User: How can an antibody grip a surface where arginines and glutamates lie among aromatic and aliphatic side chains, so that covering the greasy parts risks burying a charge? My target is a bacterial DUF433 domain-containing protein.

Target: MTVLKSLDEKVYMRSLVTEIINGESYSYYPLGQYVVRAMGVCGDRPTFKYTRIEIAGVMERLAKGENVESIVLGFRGRVSREAIAEAIQVVTTHFLESLPILSAA

Starting Fv: VH: QVQLQESGPGLVKPSETLSLTCTVSGFSLSGYDWHWVRQAPGKGLEWLGVIDYGGDTYYNTPFTSRLTISVDTSKNQFSLKLSSVTAADTAVYYCARDGFKSNYHWGQGTLVTVSS VL: EIVLTQSPDFQSVTPKEKVTITCRASQSIGYSLHWYQQKPDQSPKLLIKHANELESGIPSRFSGSGSGTDFTLTINSLEAEDAATYYCQQDYDDLGTFGQGTKLEIK

The predicted pose of the binder on its target:
């Protein structure tokens, strides 16, 4: 029974991180070392930390056959190869963890 | 509160260099990208170029040979130089701040007329 | 190079009517599309950020939708003060390309 907020919302709300950058607060929920959900950035959708680059957009480019090196060069190094690798792992892990247990009963 | 103000000569002769300065108050230059955009009378917005927070510059293709954008952190200013101007360079010139939390914060704009 | 194409180039509209303006990107830009309003002799004013997020202080009659390559700005119940030129802008590649603009006039 899900009377309260979803598990994801509860977990991420409890791990909020706030930094001050150029006198402005930057508050985000880490999804990994490089991937975050930052408050007030891109509609709170997941982005690479310290950027406005959404991981969903990068995933779409990869799915369309664009290689990692092209993406890194296109963002002039603002998104590293390691960050893209982490984004893939974050999405994959979350998907696998959300799968139901198969039952014959 | 971020405030940006463009300044420079309002009239420039053909073949000379157009020079503008954007003075930023209420905020430091570091950590942001700084853009120049122009608009010829009755025309649309034209992006000219950017100096990023790391000091690297990127220019719109038609301007790569004529445009220089630079920053002076000690004066909290960034500048535009456009060489070899013609009447086609007559426009309102805007400076703008861009950052990962916000979109452009625009200056007031300054009209530069290129005329003999 | 990312090219933004707006439609229409101009539109003459009656107050209280619904207005839609479209912007098409030459490649997918996700949600990295922003809408600006510009009145004569003024700096551009941000209306909608990230395709569908209303900027603080902007009337709720403005809304945005779309993602990828096709985007729409909607003005529900046009007011006389909305006569202006509207621009879409993308920053997907951090280079700030603008659409050619859509001028709205009041009939």
């Amino acid at each position: 029974m899900t009377v309260l907020k979803s598990l994801d919302e509860k977990v991420y709300m409890r791990s909020l991180v706030t930094e001050i950058i150029n006198g402005e607060s930057y508050s985000y929920y880490p999804l990994g070392q490089y991937v975050v959900r930052a408050m007030g950035v891109c509609g709170d959708r997941p982005t690479f930390k310290y950027t406005r680059i959404e991981i969903a957009g990068v995933m779409e480019r990869l799915a369309k056959g664009e290689n990692v090196e092209s993406i890194v060069l296109g963002f002039r190094g603002r998104v590293s190869r390691e960050a893209i690798a982490e984004a893939i792992q974050v999405v994959t892990t979350h998907f696998l963890e959300s799968l139901p247990i198969l039952s014959a009963a | 509160q971020v405030q940006l103000q463009e300044s420079g000569p309002g009239l420039v002769k053909p073949s000379e260099t157009l020079s503008l300065t954007c003075t930023v108050s209420g905020f430091s230059l570091s950590g942001y990208d700084w853009h120049w955009v122009r608009q010829a009378p009755g025309k649309g917005l034209e992006w000219l170029g950017v100096i990023d927070y790391g000091g690297d510059t990127y220019y719109n293709t038609p301007f790569t040979s004529r445009l220089t954008i630079s920053v002076d952190t000690s004066k909290n200013q960034f500048s535009l130089k456009l060489s070899s101007v013609t009447a086609a360079d007559t426009a309102v010139y805007y400076c703008a701040r861009d950052g990962f939390k916000s979109n452009y914060h625009w200056g007031q704009g300054t009209l530069v007329t290129v005329s003999s | 190079e990312i090219v933004l194409t707006q439609s229409p180039d101009f539109q003459s509209v009656t107050p209280k009517e619904k207005v839609t303006i479209t912007c098409r990107a030459s490649q997918s830009i996700g949600y990295s599309l922003h809408w600006y309003q510009q009145k004569p002799d003024q700096s551009p004013k941000l209306l909608i950020k990230h395709a569908n997020e209303l900027e603080s202080g902007i009337p709720s009659r403005f809304s945005g939708s779309g993602s990828g390559t096709d985007f729409t700005l909607t003005i529900n119940s046009l007011e006389a003060e909305d006569a202006a030129t509207y621009y879409c802008q993308q920053d997907y590649d951090d280079l700030g390309t603008f659409g050619q603009g859509t001028k709205l006039e009041i009939k």

Model: It has to match shape and charge together. The structures and outcomes I describe are all computed, and none is measured. Numbering is sequential along each chain and follows no antibody scheme.

User: Is heavy-chain F100→L + light-chain Y92→F an upgrade?

Model: Yes, a large predicted upgrade, and this candidate becomes the best design so far. Light-chain Y92 in CDR-L3 hydrogen-bonds to target R61; without the hydroxyl, the ring settles against target I53, G57, R61 and F75, a largely nonpolar patch that plausibly suits it. In CDR-H3, leucine keeps phenylalanine's contacts with target Y26, Y50 and T51 but gives up I21. Either substitution could supply the gain.

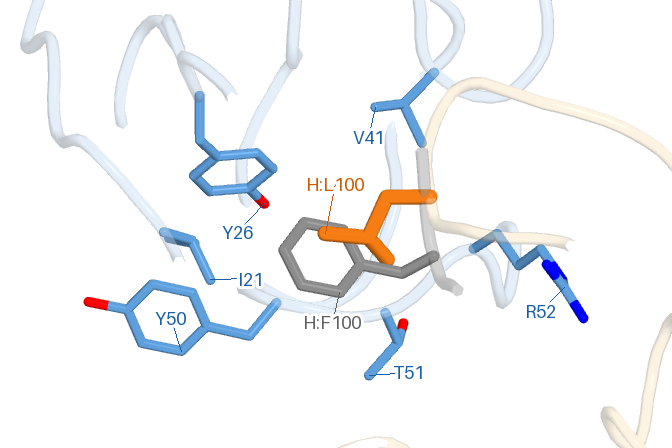
Heavy-chain F100→L, old side chain gray and new orange, with target Y26, Y50 and T51 in blue. In every panel, a dashed line is a polar contact in that particular model; the text counts only contacts that most of the models share.

User: Does heavy-chain Y58→W + light-chain D91→M make that design a better binder?

Model: No, predicted binding is about the same, so neither is kept. Either ring in CDR-H2 rests on target R76. Methionine gives up the aspartate's salt bridge to target R52, suggesting that this bridge is dispensable, unless tryptophan compensates.

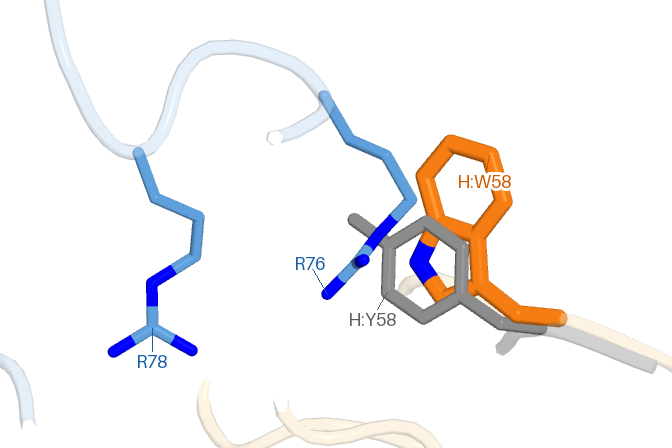
Heavy-chain Y58→W with target R76 and R78.

User: Is binding worse after heavy-chain D98→S + heavy-chain K101→T + light-chain F92→Y?

Model: Yes, it is predicted to be far worse. No reliable complex emerges, so the cause is uncertain. The substitutions remove the aspartate paired with target R52, replace the lysine bonded to target S25's backbone, and restore the hydroxyl beside the nonpolar patch.

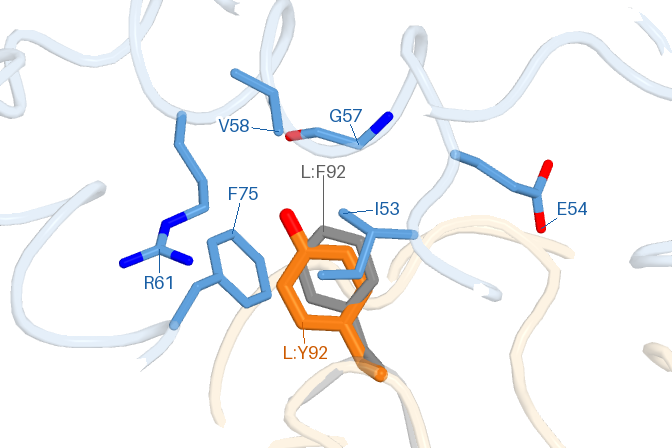
Light-chain F92→Y with target I53, R61 and F75.

User: Does heavy-chain L100→Q + light-chain H50→P + light-chain L95→Q retain less affinity than the best design so far?

Model: Yes, far less is predicted, and the antibody cannot be placed with confidence. Both leucines turn polar, one beside target Y26 and Y50, the other beside target R76. Proline may also distort CDR-L2 where histidine meets target C42.

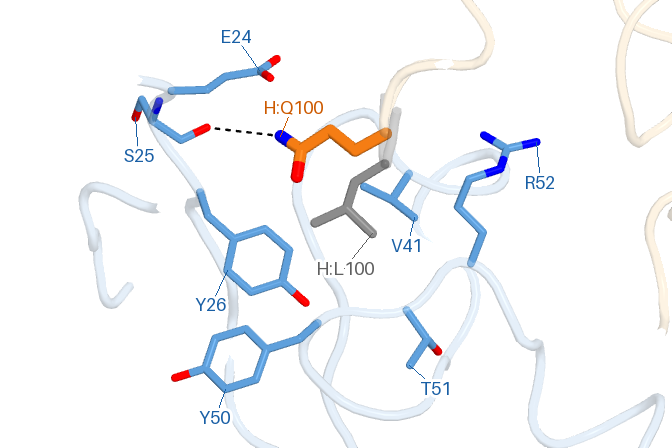
Heavy-chain L100→Q with target Y26, Y50 and T51.

User: Is heavy-chain G31→L + heavy-chain L100→I + light-chain I29→L worth pursuing?

Model: No, it is expected to bind worse. The new CDR-H1 leucine reaches target I21 and Y50, while heavy-chain I100 trades target Y50 for R52. Light-chain 29 loses its faint touch on target R61, and neighbouring light-chain S28 loses its backbone bond to that arginine. Small loop shifts may outweigh the added packing.

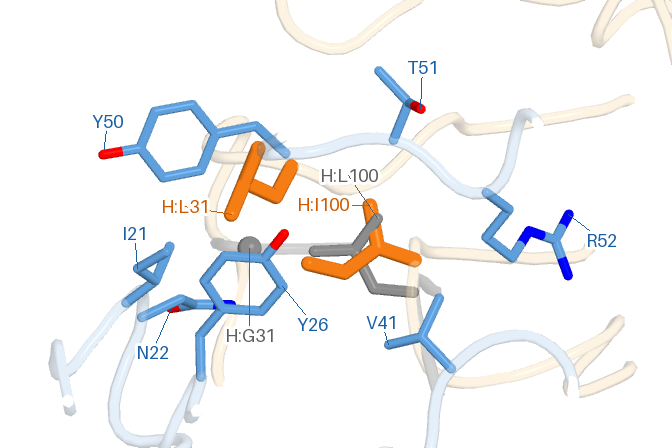
Heavy-chain L100→I + heavy-chain G31→L with target I21, Y26 and Y50.

User: Is heavy-chain Y32→R + heavy-chain D52→K + light-chain D91→G an upgrade?

Model: No, a predicted downgrade. Arginine turns a hydrogen bond with target E24 into a salt bridge, but lysine puts positive charge beside target R78, the former aspartate's partner. Glycine also abandons target R52. Repulsion is a plausible contributor.

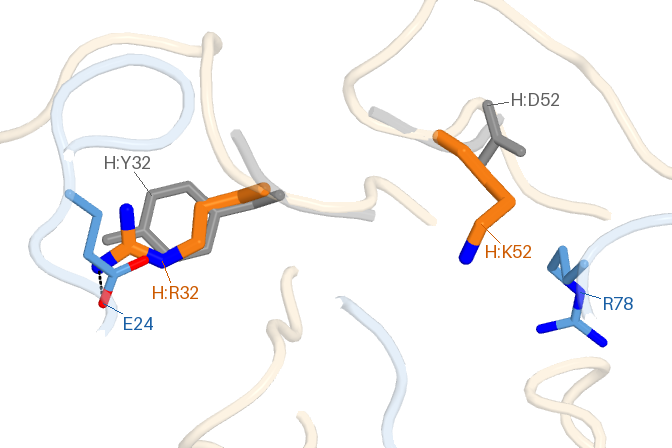
Heavy-chain Y32→R + heavy-chain D52→K with target E24 and R78.

User: Does light-chain G30→A make a better binder?

Model: Yes, it is predicted to, and it is carried forward. Glycine in CDR-L1 only grazes target G57, whereas alanine rests against target E54. The methyl probably fills a small gap and may steady the loop.

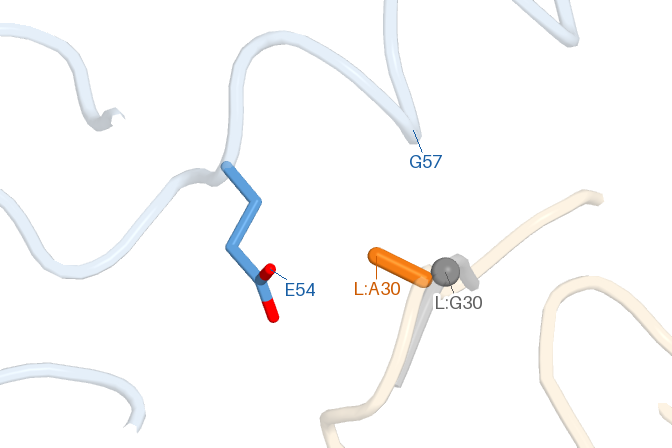
Light-chain G30→A with target E54 and G57.

User: Is binding worse after heavy-chain Y32→F + heavy-chain Y58→D + light-chain F92→L?

Model: Yes, far worse by prediction, with no dependable bound arrangement. The candidate removes the hydroxyl that can bond to target E24, the ring against target R76 and the ring on the nonpolar patch. Their effects cannot be separated.

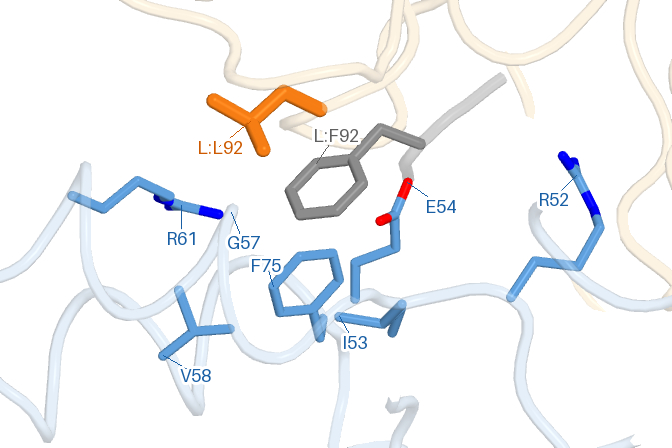
Light-chain F92→L with target I53, R61 and F75.

User: Does the light-chain D93→Y variant retain less affinity?

Model: Yes, its predicted affinity is much lower. Tyrosine keeps contact with target F75 and adds R61 and G74, but the backbone bond to target R76 disappears, as does light-chain D94's salt bridge to target R52. Added bulk or lost negative charge among these arginines may be responsible.

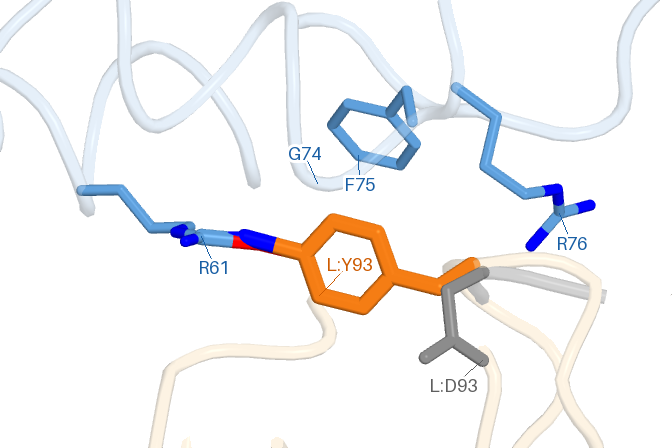
Light-chain D93→Y with target R61, G74, F75 and R76.

User: Is heavy-chain K101→R worth pursuing?

Model: Not for binding, which is essentially unchanged in the prediction, so lysine stays. Arginine preserves the contacts with target S25 and G40 and adds a salt bridge to E24. The cost of stripping water from those charges may cancel their attraction.

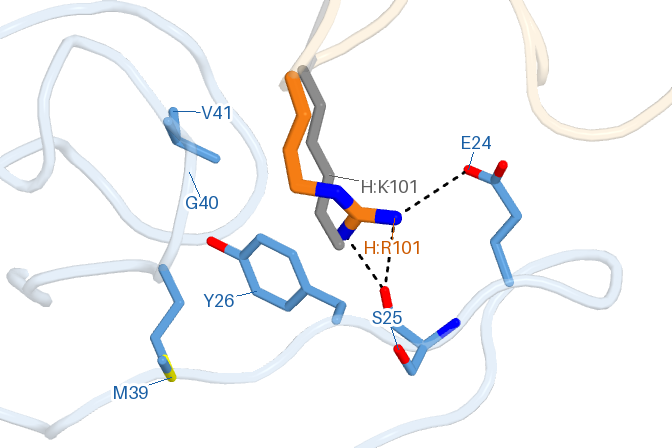
Heavy-chain K101→R with target E24, S25 and G40.

User: Is heavy-chain S102→D + light-chain S32→Y an upgrade?

Model: No, a steep predicted downgrade, without a trustworthy complex. Heavy-chain S102 makes a backbone hydrogen bond to target R52, and light-chain S32 brushes target R52 and E54. There may be little room here for a new charge or a large ring.

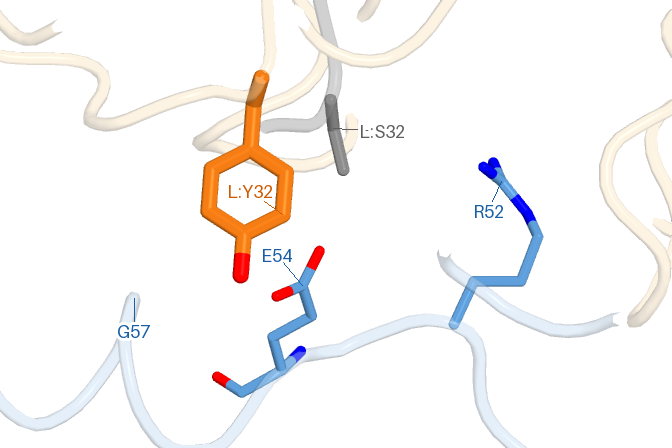
Light-chain S32→Y with target R52, E54 and G57.

User: Does heavy-chain Y58→F + light-chain F92→D make a better binder?

Model: No, a far worse one is predicted. The heavy-chain ring still lies on target R76, but aspartate hardly reaches target I53, R61 and F75, and CDR-L1 loses bonds to target R61 and E54. A short, charged group seems a poor cover for that patch.

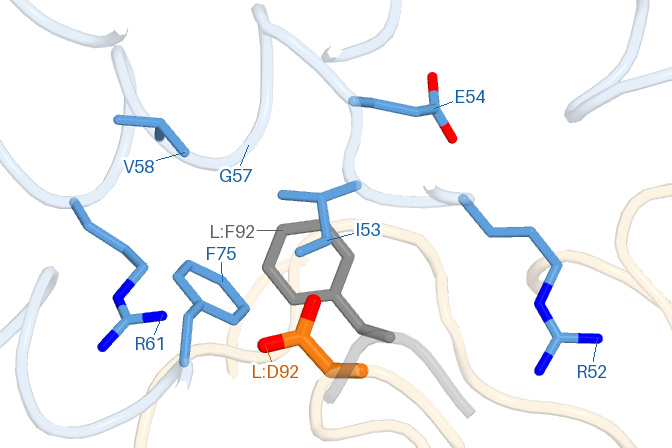
Light-chain F92→D with target I53, R61 and F75.

User: Is binding worse after heavy-chain G99→N + heavy-chain K101→R + light-chain Y31→H?

Model: No, it is predicted to be better, making this the best design so far. Asparagine keeps glycine's backbone bond to target R52 and adds a hydrogen bond to E24. Arginine also engages target E24, along with the backbone of M39. Histidine, like tyrosine, lies against target R45 and bonds to E54, but now hydrogen-bonds to and packs against both. Since arginine alone changes little, the gain probably needs at least one of its companions.

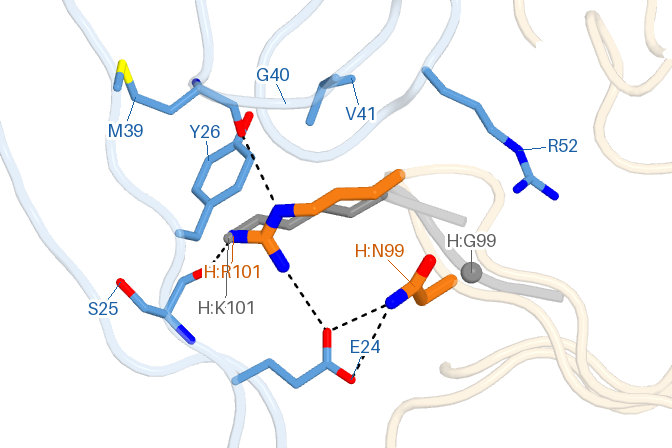
Heavy-chain K101→R + heavy-chain G99→N with target E24, S25, M39 and R52.

User: Does heavy-chain Y58→F + light-chain F92→Y retain less affinity than that design?

Model: Yes, computed affinity falls sharply. Contact with target R76 persists, but tyrosine only skims the patch that light-chain F92 covers, and light-chain Q27 lets go of target R61. The hydroxyl may be costly to bury there.

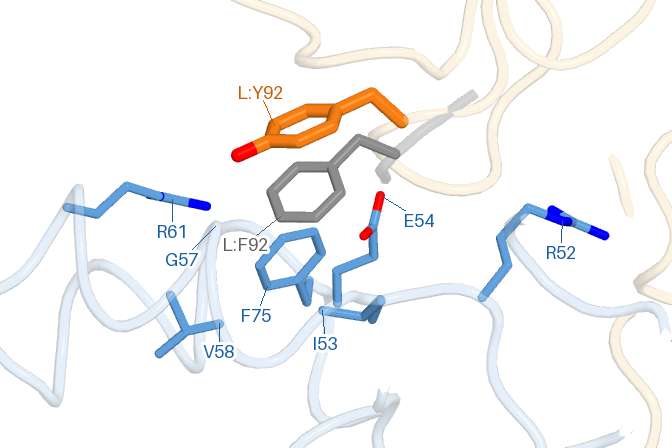
Light-chain F92→Y with target G57, R61 and F75.

User: Is heavy-chain Y58→F alone worth pursuing?

Model: Not for binding, which is modelled as about the same, so tyrosine stays. Both rings lean on target R76. This points to the replacement of light-chain F92 as the source of the large losses in both candidates that include this substitution.

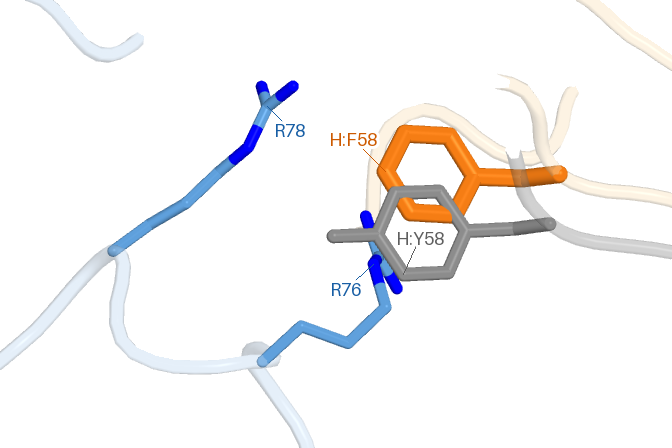
Heavy-chain Y58→F with target R76 and R78.

User: Is light-chain S32→L an upgrade?

Model: No, a large predicted downgrade, leaving the binding mode unresolved. Serine makes only glancing contact with target C42 and R52, so lost contacts hardly explain it. Crowding is more likely, and would also fit the candidate with tyrosine here.

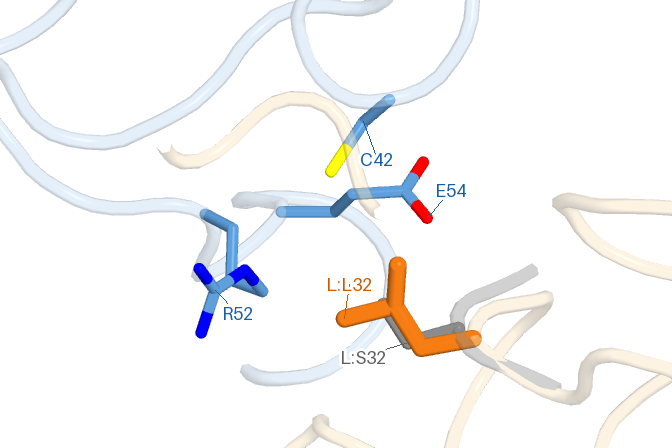
Light-chain S32→L with target C42, R52 and E54.

User: Does light-chain D93→E make a better binder?

Model: No, it is predicted to be much the same, and aspartate stays. Glutamate keeps target F75 and forms a salt bridge with R61. It loses the same bonds to target R76 and R52 that the tyrosine variant loses, so charge or shape probably explains tyrosine's penalty better than those bonds do.

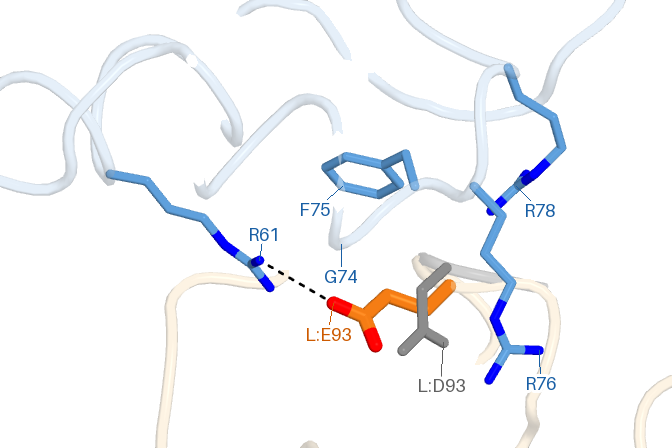
Light-chain D93→E with target R61, F75 and R76.

User: Which design comes out best overall?

Model: The one carrying heavy-chain G99→N + F100→L + K101→R and light-chain G30→A + Y31→H + Y92→F. It is predicted to bind far better than the start, with a confidently modelled interface.

Final Fv: VH: QVQLQESGPGLVKPSETLSLTCTVSGFSLSGYDWHWVRQAPGKGLEWLGVIDYGGDTYYNTPFTSRLTISVDTSKNQFSLKLSSVTAADTAVYYCARDNLRSNYHWGQGTLVTVSS VL: EIVLTQSPDFQSVTPKEKVTITCRASQSIAHSLHWYQQKPDQSPKLLIKHANELESGIPSRFSGSGSGTDFTLTINSLEAEDAATYYCQQDFDDLGTFGQGTKLEIK

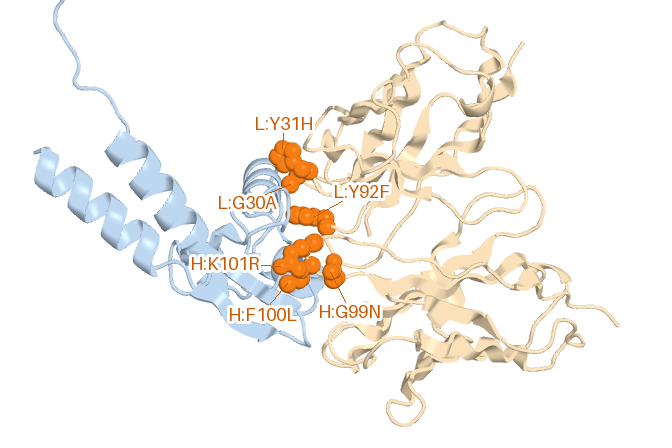
The final complex, target pale blue and binder pale orange, with side chains that differ from the start as orange spheres.

User: What does this target want from a binder?

Model: The predictions most clearly favor phenylalanine at light-chain 92, covering target I53, G57, R61 and F75. Nearby, they favor small side chains, alanine at light-chain 30 and serine at 32, and an acidic residue at light-chain 93.

In CDR-H3, the favored design sets heavy-chain L100 against target Y26 and Y50, D98 against target R52, and the hydrogen-bond donors N99 and R101 toward target E24. Light-chain H31 links target R45 and E54. Support for these comes only from combined substitutions. Heavy-chain 58 appears to accept tyrosine, phenylalanine or tryptophan against target R76.

The predictions argue against a hydroxyl or negative charge at light-chain 92, bulk at light-chain 32, tyrosine at light-chain 93 and, less certainly, positive charge facing target R78.